User: A phenylalanine on a loop between two helices marks this site on Universal stress protein F. What suits a 70-residue minibinder there?

Target: MYKNILIPVVLGDSRDTQASFKAAQALADAGAQITLLHVIETVPVYVSEYFPPDFITTARDTVQTALDEMVASLPGARAAITEGKAGPRICRWADENGCDCIIVASHKPAMSDFFLGSVAHHVVGHAACAIHVVR

Starting binder: GFTRVDDKGTRMAPRREGDEIFYWFLVPNPDEDSDNPYALFEFLETKDGNIVPIGRVDFKTQEEADKFIQ

Advisor: Every structure and binding outcome discussed here is computed, and none is measured. Replacements go into the working design, the best binder so far.

User: What happens with asparagine in place of Asp6, lysine in place of Asn50 and tyrosine in place of Asp66?

Advisor: Predicted binding is weaker. On binder strand 5, Asn50 rests against target Thr58 and Thr62, whereas lysine only grazes Thr62. Positions 6 and 66 contribute little contact either way. Lost packing may be responsible, though the replacements are not separated.

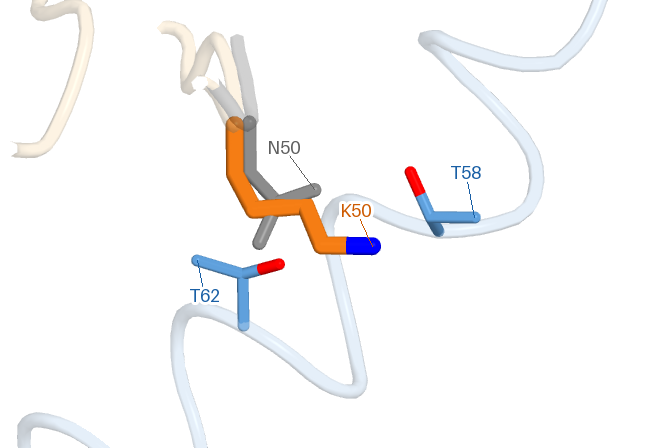
Lysine (orange, new) in place of Asn50 (gray, old), with target Thr58 and Thr62 in blue. Here and below, any dashes link polar atoms that lie close in one sampled model; the description keeps to bonds found in a majority of the models.

User: And leucine in place of Phe41, arginine in place of Thr46 and phenylalanine in place of Pro53?

Advisor: Computed binding goes down. On strand 4, Leu41 gives up packing against target Pro44, while Arg46 gains a salt bridge to target Glu69. Phe53 adds contact with target Glu41. However, the binder shifts, and its Phe25 and Val27 lose contacts along the target's Tyr46–Tyr50 helix, possibly outweighing the gains.

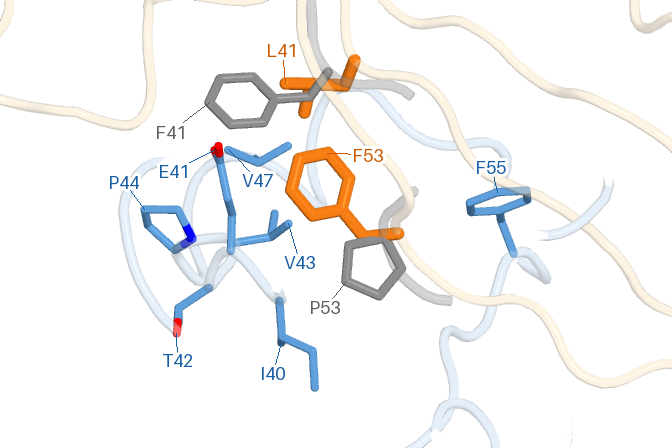
Phenylalanine in place of Pro53 and leucine in place of Phe41, near target Glu41, Val43 and Pro44.

User: What about glutamate in place of Asp7 and threonine in place of Val57?

Advisor: Predicted binding is about the same, so the starting binder remains the working design. Loop position 7 stays off the interface, and Thr57, similar in size to valine, merely brushes the target around Ser118.

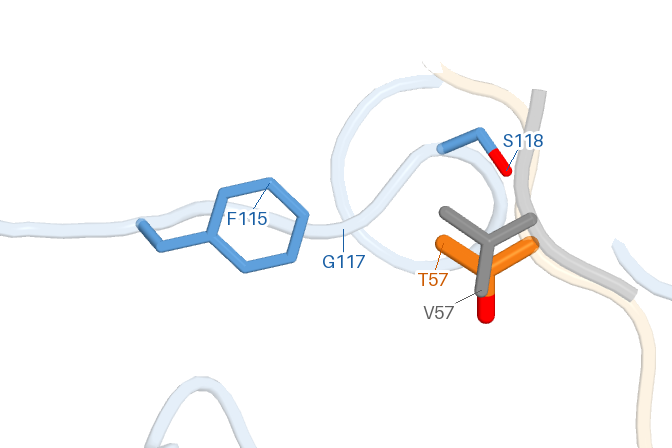
Threonine in place of Val57, beside target Phe115, Gly117 and Ser118.

User: How does arginine in place of Gly55 fare?

Advisor: Predicted binding is stronger, and this becomes the working design. Glycine, on strand 5, hardly reaches target Glu41. Arginine lies against target Val10 and forms a salt bridge with target Asp13. Its long hydrocarbon stem and positive tip apparently suit this pairing of a nonpolar residue and an acidic one.

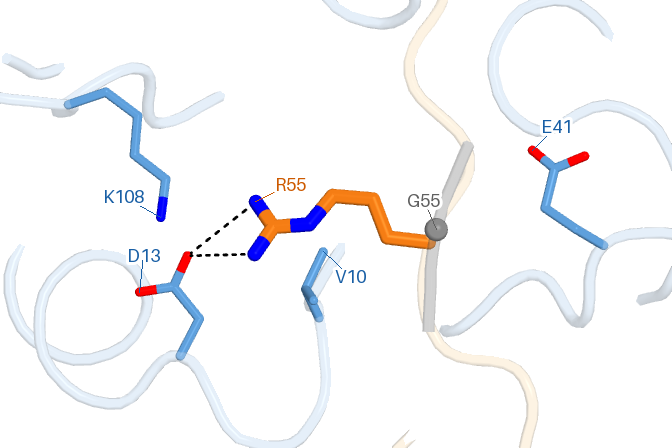
Arginine in place of Gly55, with target Val10, Asp13, Glu41 and Lys108.

User: And serine in place of Pro14 with tyrosine in place of Phe68?

Advisor: Computed binding goes up, and both carry forward. On the binder's helix, Phe68 contacts target Lys108 and Phe115. Tyrosine keeps those, adds target His107 and Met111, and hydrogen-bonds to His107, with a backbone hydrogen bond to Lys108 too. A ring bearing a hydroxyl plausibly fits this partly polar patch. Position 14 makes no lasting contact, but could contribute indirectly.

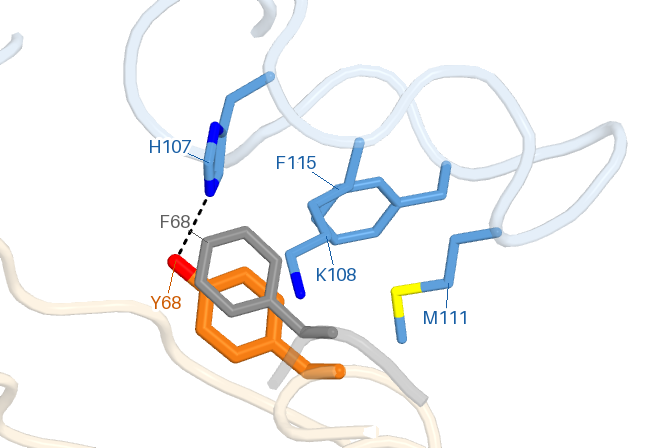
Tyrosine in place of Phe68, among target His107, Lys108, Met111 and Phe115.

User: What does tyrosine in place of Leu44 do?

Advisor: It makes a poorer predicted binder. Leucine on strand 4 sits against target Leu11. Tyrosine keeps that contact and adds target Gly12, but binder Asn50 loses its packing against target Thr62. The larger ring may disturb the fit elsewhere.

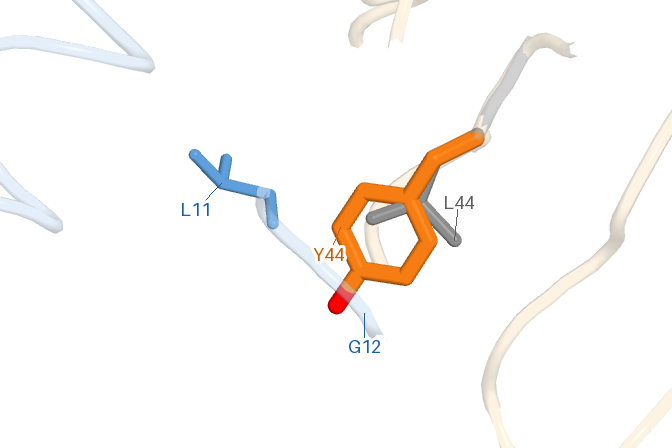
Tyrosine in place of Leu44, beside target Leu11 and Gly12.

User: And isoleucine in place of Thr10?

Advisor: Computed binding is essentially level, and the replacement is set aside. On strand 2, isoleucine packs against target Tyr46, which threonine only skims. Meanwhile, target Tyr50 trades contacts with binder Val5 for ones with binder Asp6 and Met12, so gains and losses may cancel.

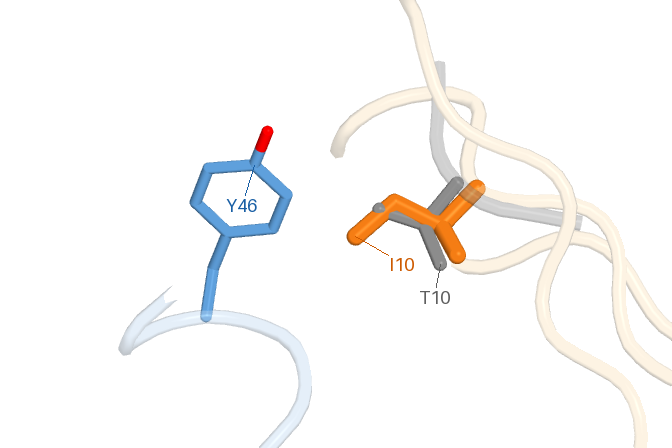
Isoleucine in place of Thr10, next to target Tyr46.

User: What about glutamate in place of Thr3, valine in place of Ile51 and phenylalanine in place of Tyr68?

Advisor: This design is a poorer predicted binder. Ile51 on strand 5 spans target Phe51 and Phe55, but the shorter valine reaches only Phe51. Phe68 retains none of tyrosine's steady contacts, hydrogen bonds included. Either loss could matter, while position 3 stays away from the target.

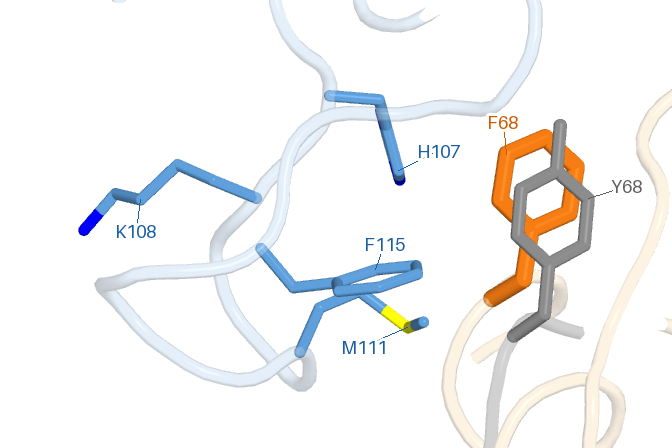
Phenylalanine in place of Tyr68, with target His107, Lys108, Met111 and Phe115.

User: And valine in place of Ile51 with leucine in place of Arg55?

Advisor: Predicted binding is weaker. Valine again misses target Phe55. Leucine still touches target Val10, but cannot supply arginine's salt bridge to target Asp13 or its hydrogen bond to target His107. That suggests polar contacts count here, although valine may share the blame.

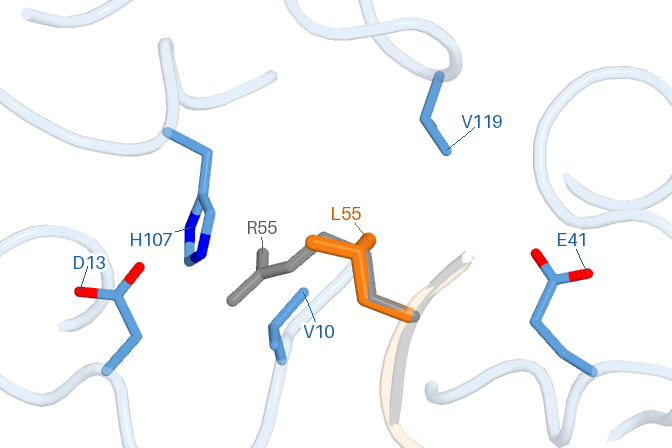
Leucine in place of Arg55, near target Val10, Asp13 and His107.

User: What comes of isoleucine in place of Thr10, tyrosine in place of Asn36 and threonine in place of Val57?

Advisor: This is a better predicted binder, and all three enter the working design. Loop residue Tyr36 rests on target Ser118, where asparagine has no steady contact. Ile10 again meets target Tyr46, with binder Asp6 and Met12 engaging target Tyr50, and Thr57 stays peripheral. Since Ile10 and Thr57 each appear in earlier designs that change little, the new ring is a plausible contributor, but it is not tested alone.

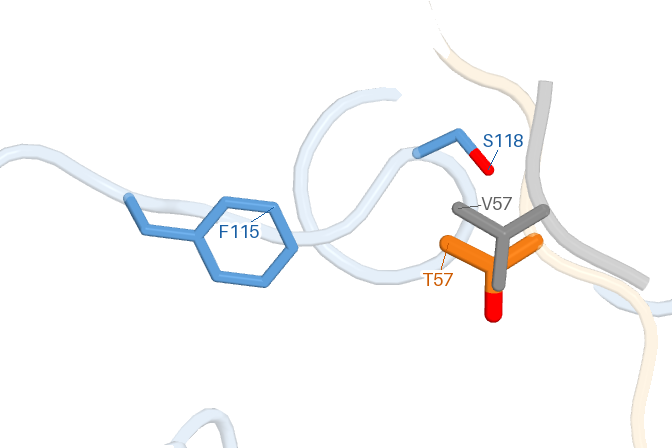
Threonine in place of Val57, beside target Phe115 and Ser118.

User: How about proline in place of Phe25, arginine in place of Asp58 and glutamine in place of Glu64?

Advisor: Computed binding goes down sharply. Phe25 on strand 3 covers target Val47, Tyr50 and Phe51, and proline holds none of them. Proline also lacks the backbone hydrogen used in strand pairing, so it may distort the sheet, and binder Asp6, Ile10 and Met12 all lose contacts. Positions 58 and 64 keep theirs, leaving proline the likeliest cause, though unproven.

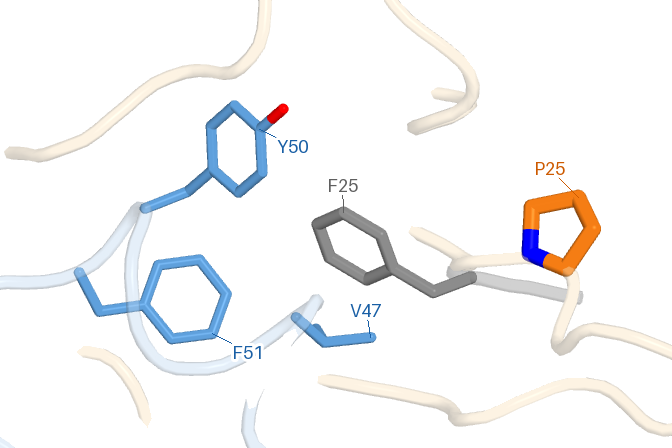
Proline in place of Phe25, with target Val47, Tyr50 and Phe51.

User: And leucine in place of Ile10 with asparagine in place of Asp31?

Advisor: The result is weaker predicted binding. Leucine settles on target Tyr50 instead of Tyr46, and binder Asp6 loses its hydrogen bond to Tyr50. In a binder loop, neutral Asn31 forfeits aspartate's salt bridge to target Lys85. Altered shape, lost charge or both may be responsible.

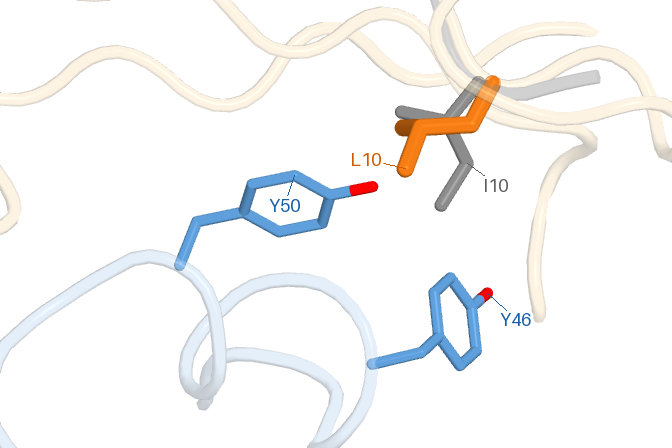
Leucine in place of Ile10, near target Tyr46 and Tyr50.

User: What does tyrosine in place of Phe41 change?

Advisor: Predicted binding hardly moves, so phenylalanine stays. Either ring lies against target Pro44, and the hydroxyl finds no evident partner.

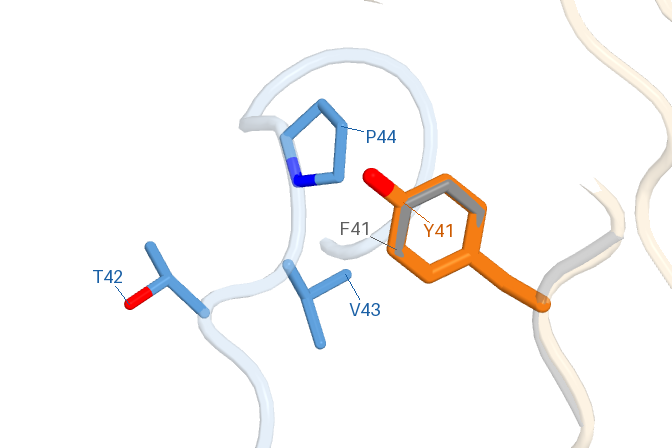
Tyrosine in place of Phe41, alongside target Thr42, Val43 and Pro44.

User: And leucine in place of Glu64, arginine in place of Lys67 and methionine in place of Gln70?

Advisor: Computed binding stays about the same, and none is kept. Before and after, these positions on the binder's helix and tail only graze the target loop around Ala110 and Met111, probably too lightly for their chemistry to matter much.

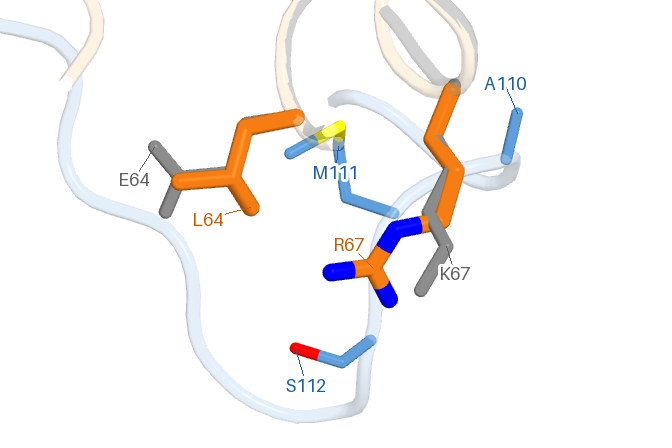
Arginine in place of Lys67 and leucine in place of Glu64, near target Ala110, Met111 and Ser112.

User: What about methionine in place of Lys8, tryptophan in place of Phe59 and arginine in place of Gln70?

Advisor: That gives a poorer predicted binder. Phe59 on strand 5 packs against target Phe115, whereas tryptophan only brushes target Met111. Binder Tyr36 and Tyr68 also lose packing, and positions 8 and 70 lose faint contacts. The bulkier ring may fit badly, though its effect is not isolated.

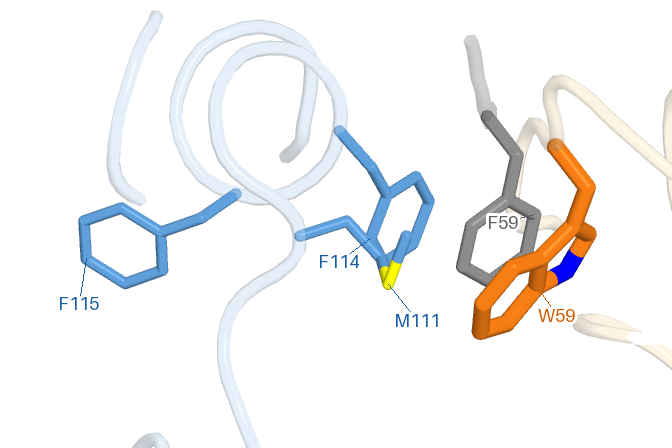
Tryptophan in place of Phe59, with target Met111, Phe114 and Phe115.

User: And aspartate in place of Phe43?

Advisor: Computed binding goes down. From strand 4, phenylalanine nestles among target Val43, Val47, Phe51 and Phe55, while aspartate keeps only Phe51. A short, charged side chain presumably leaves this hydrophobic patch unfilled and is costly to take out of water.

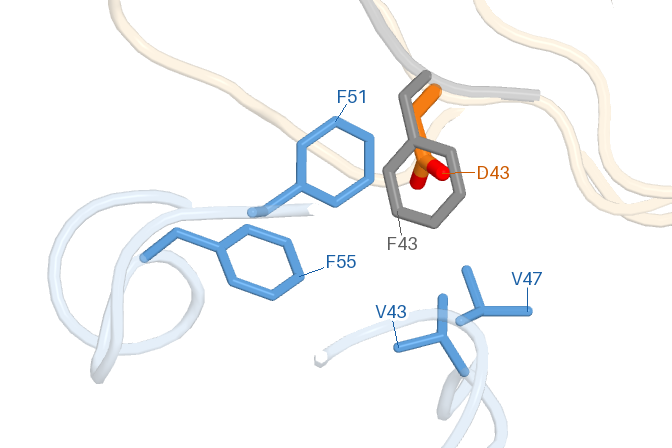
Aspartate in place of Phe43, among target Val43, Val47, Phe51 and Phe55.

User: Which design comes out best overall?

Advisor: The one carrying Ile10, Ser14, Tyr36, Arg55, Thr57 and Tyr68. It is a far better predicted binder than the start, and its interface is modelled with confidence.

Final binder: GFTRVDDKGIRMASRREGDEIFYWFLVPNPDEDSDYPYALFEFLETKDGNIVPIRRTDFKTQEEADKYIQ

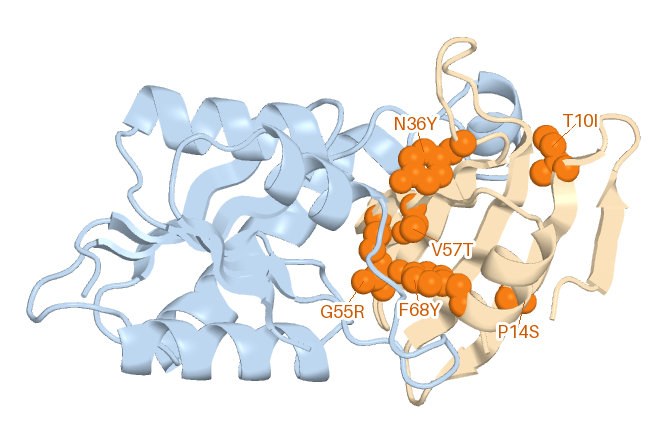
The whole final complex, with the target pale blue, the binder pale orange and side chains that differ from the start as orange spheres.

User: So what does this target want from a binder?

Advisor: The predictions favor a hydrophobic sheet face, with binder Phe25, Phe43 and Ile51 covering target Phe51 and its neighbors. They also favor arginine at binder position 55, reaching target Val10 and Asp13, and leucine over tyrosine at 44, against target Leu11. Phenylalanine and tyrosine serve about equally at 41.

Less certainly, because the evidence comes from combined replacements, they favor binder Tyr68 and Phe59 near target Phe115, Tyr36 on target Ser118, Ile10 on target Tyr46, and Asp31 opposite target Lys85.

The choices to avoid are those found in poorer predicted binders: proline or charge in the hydrophobic center, a shorter side chain at 51, larger rings at 44, 53 or 59, and neutral residues that give up either salt bridge.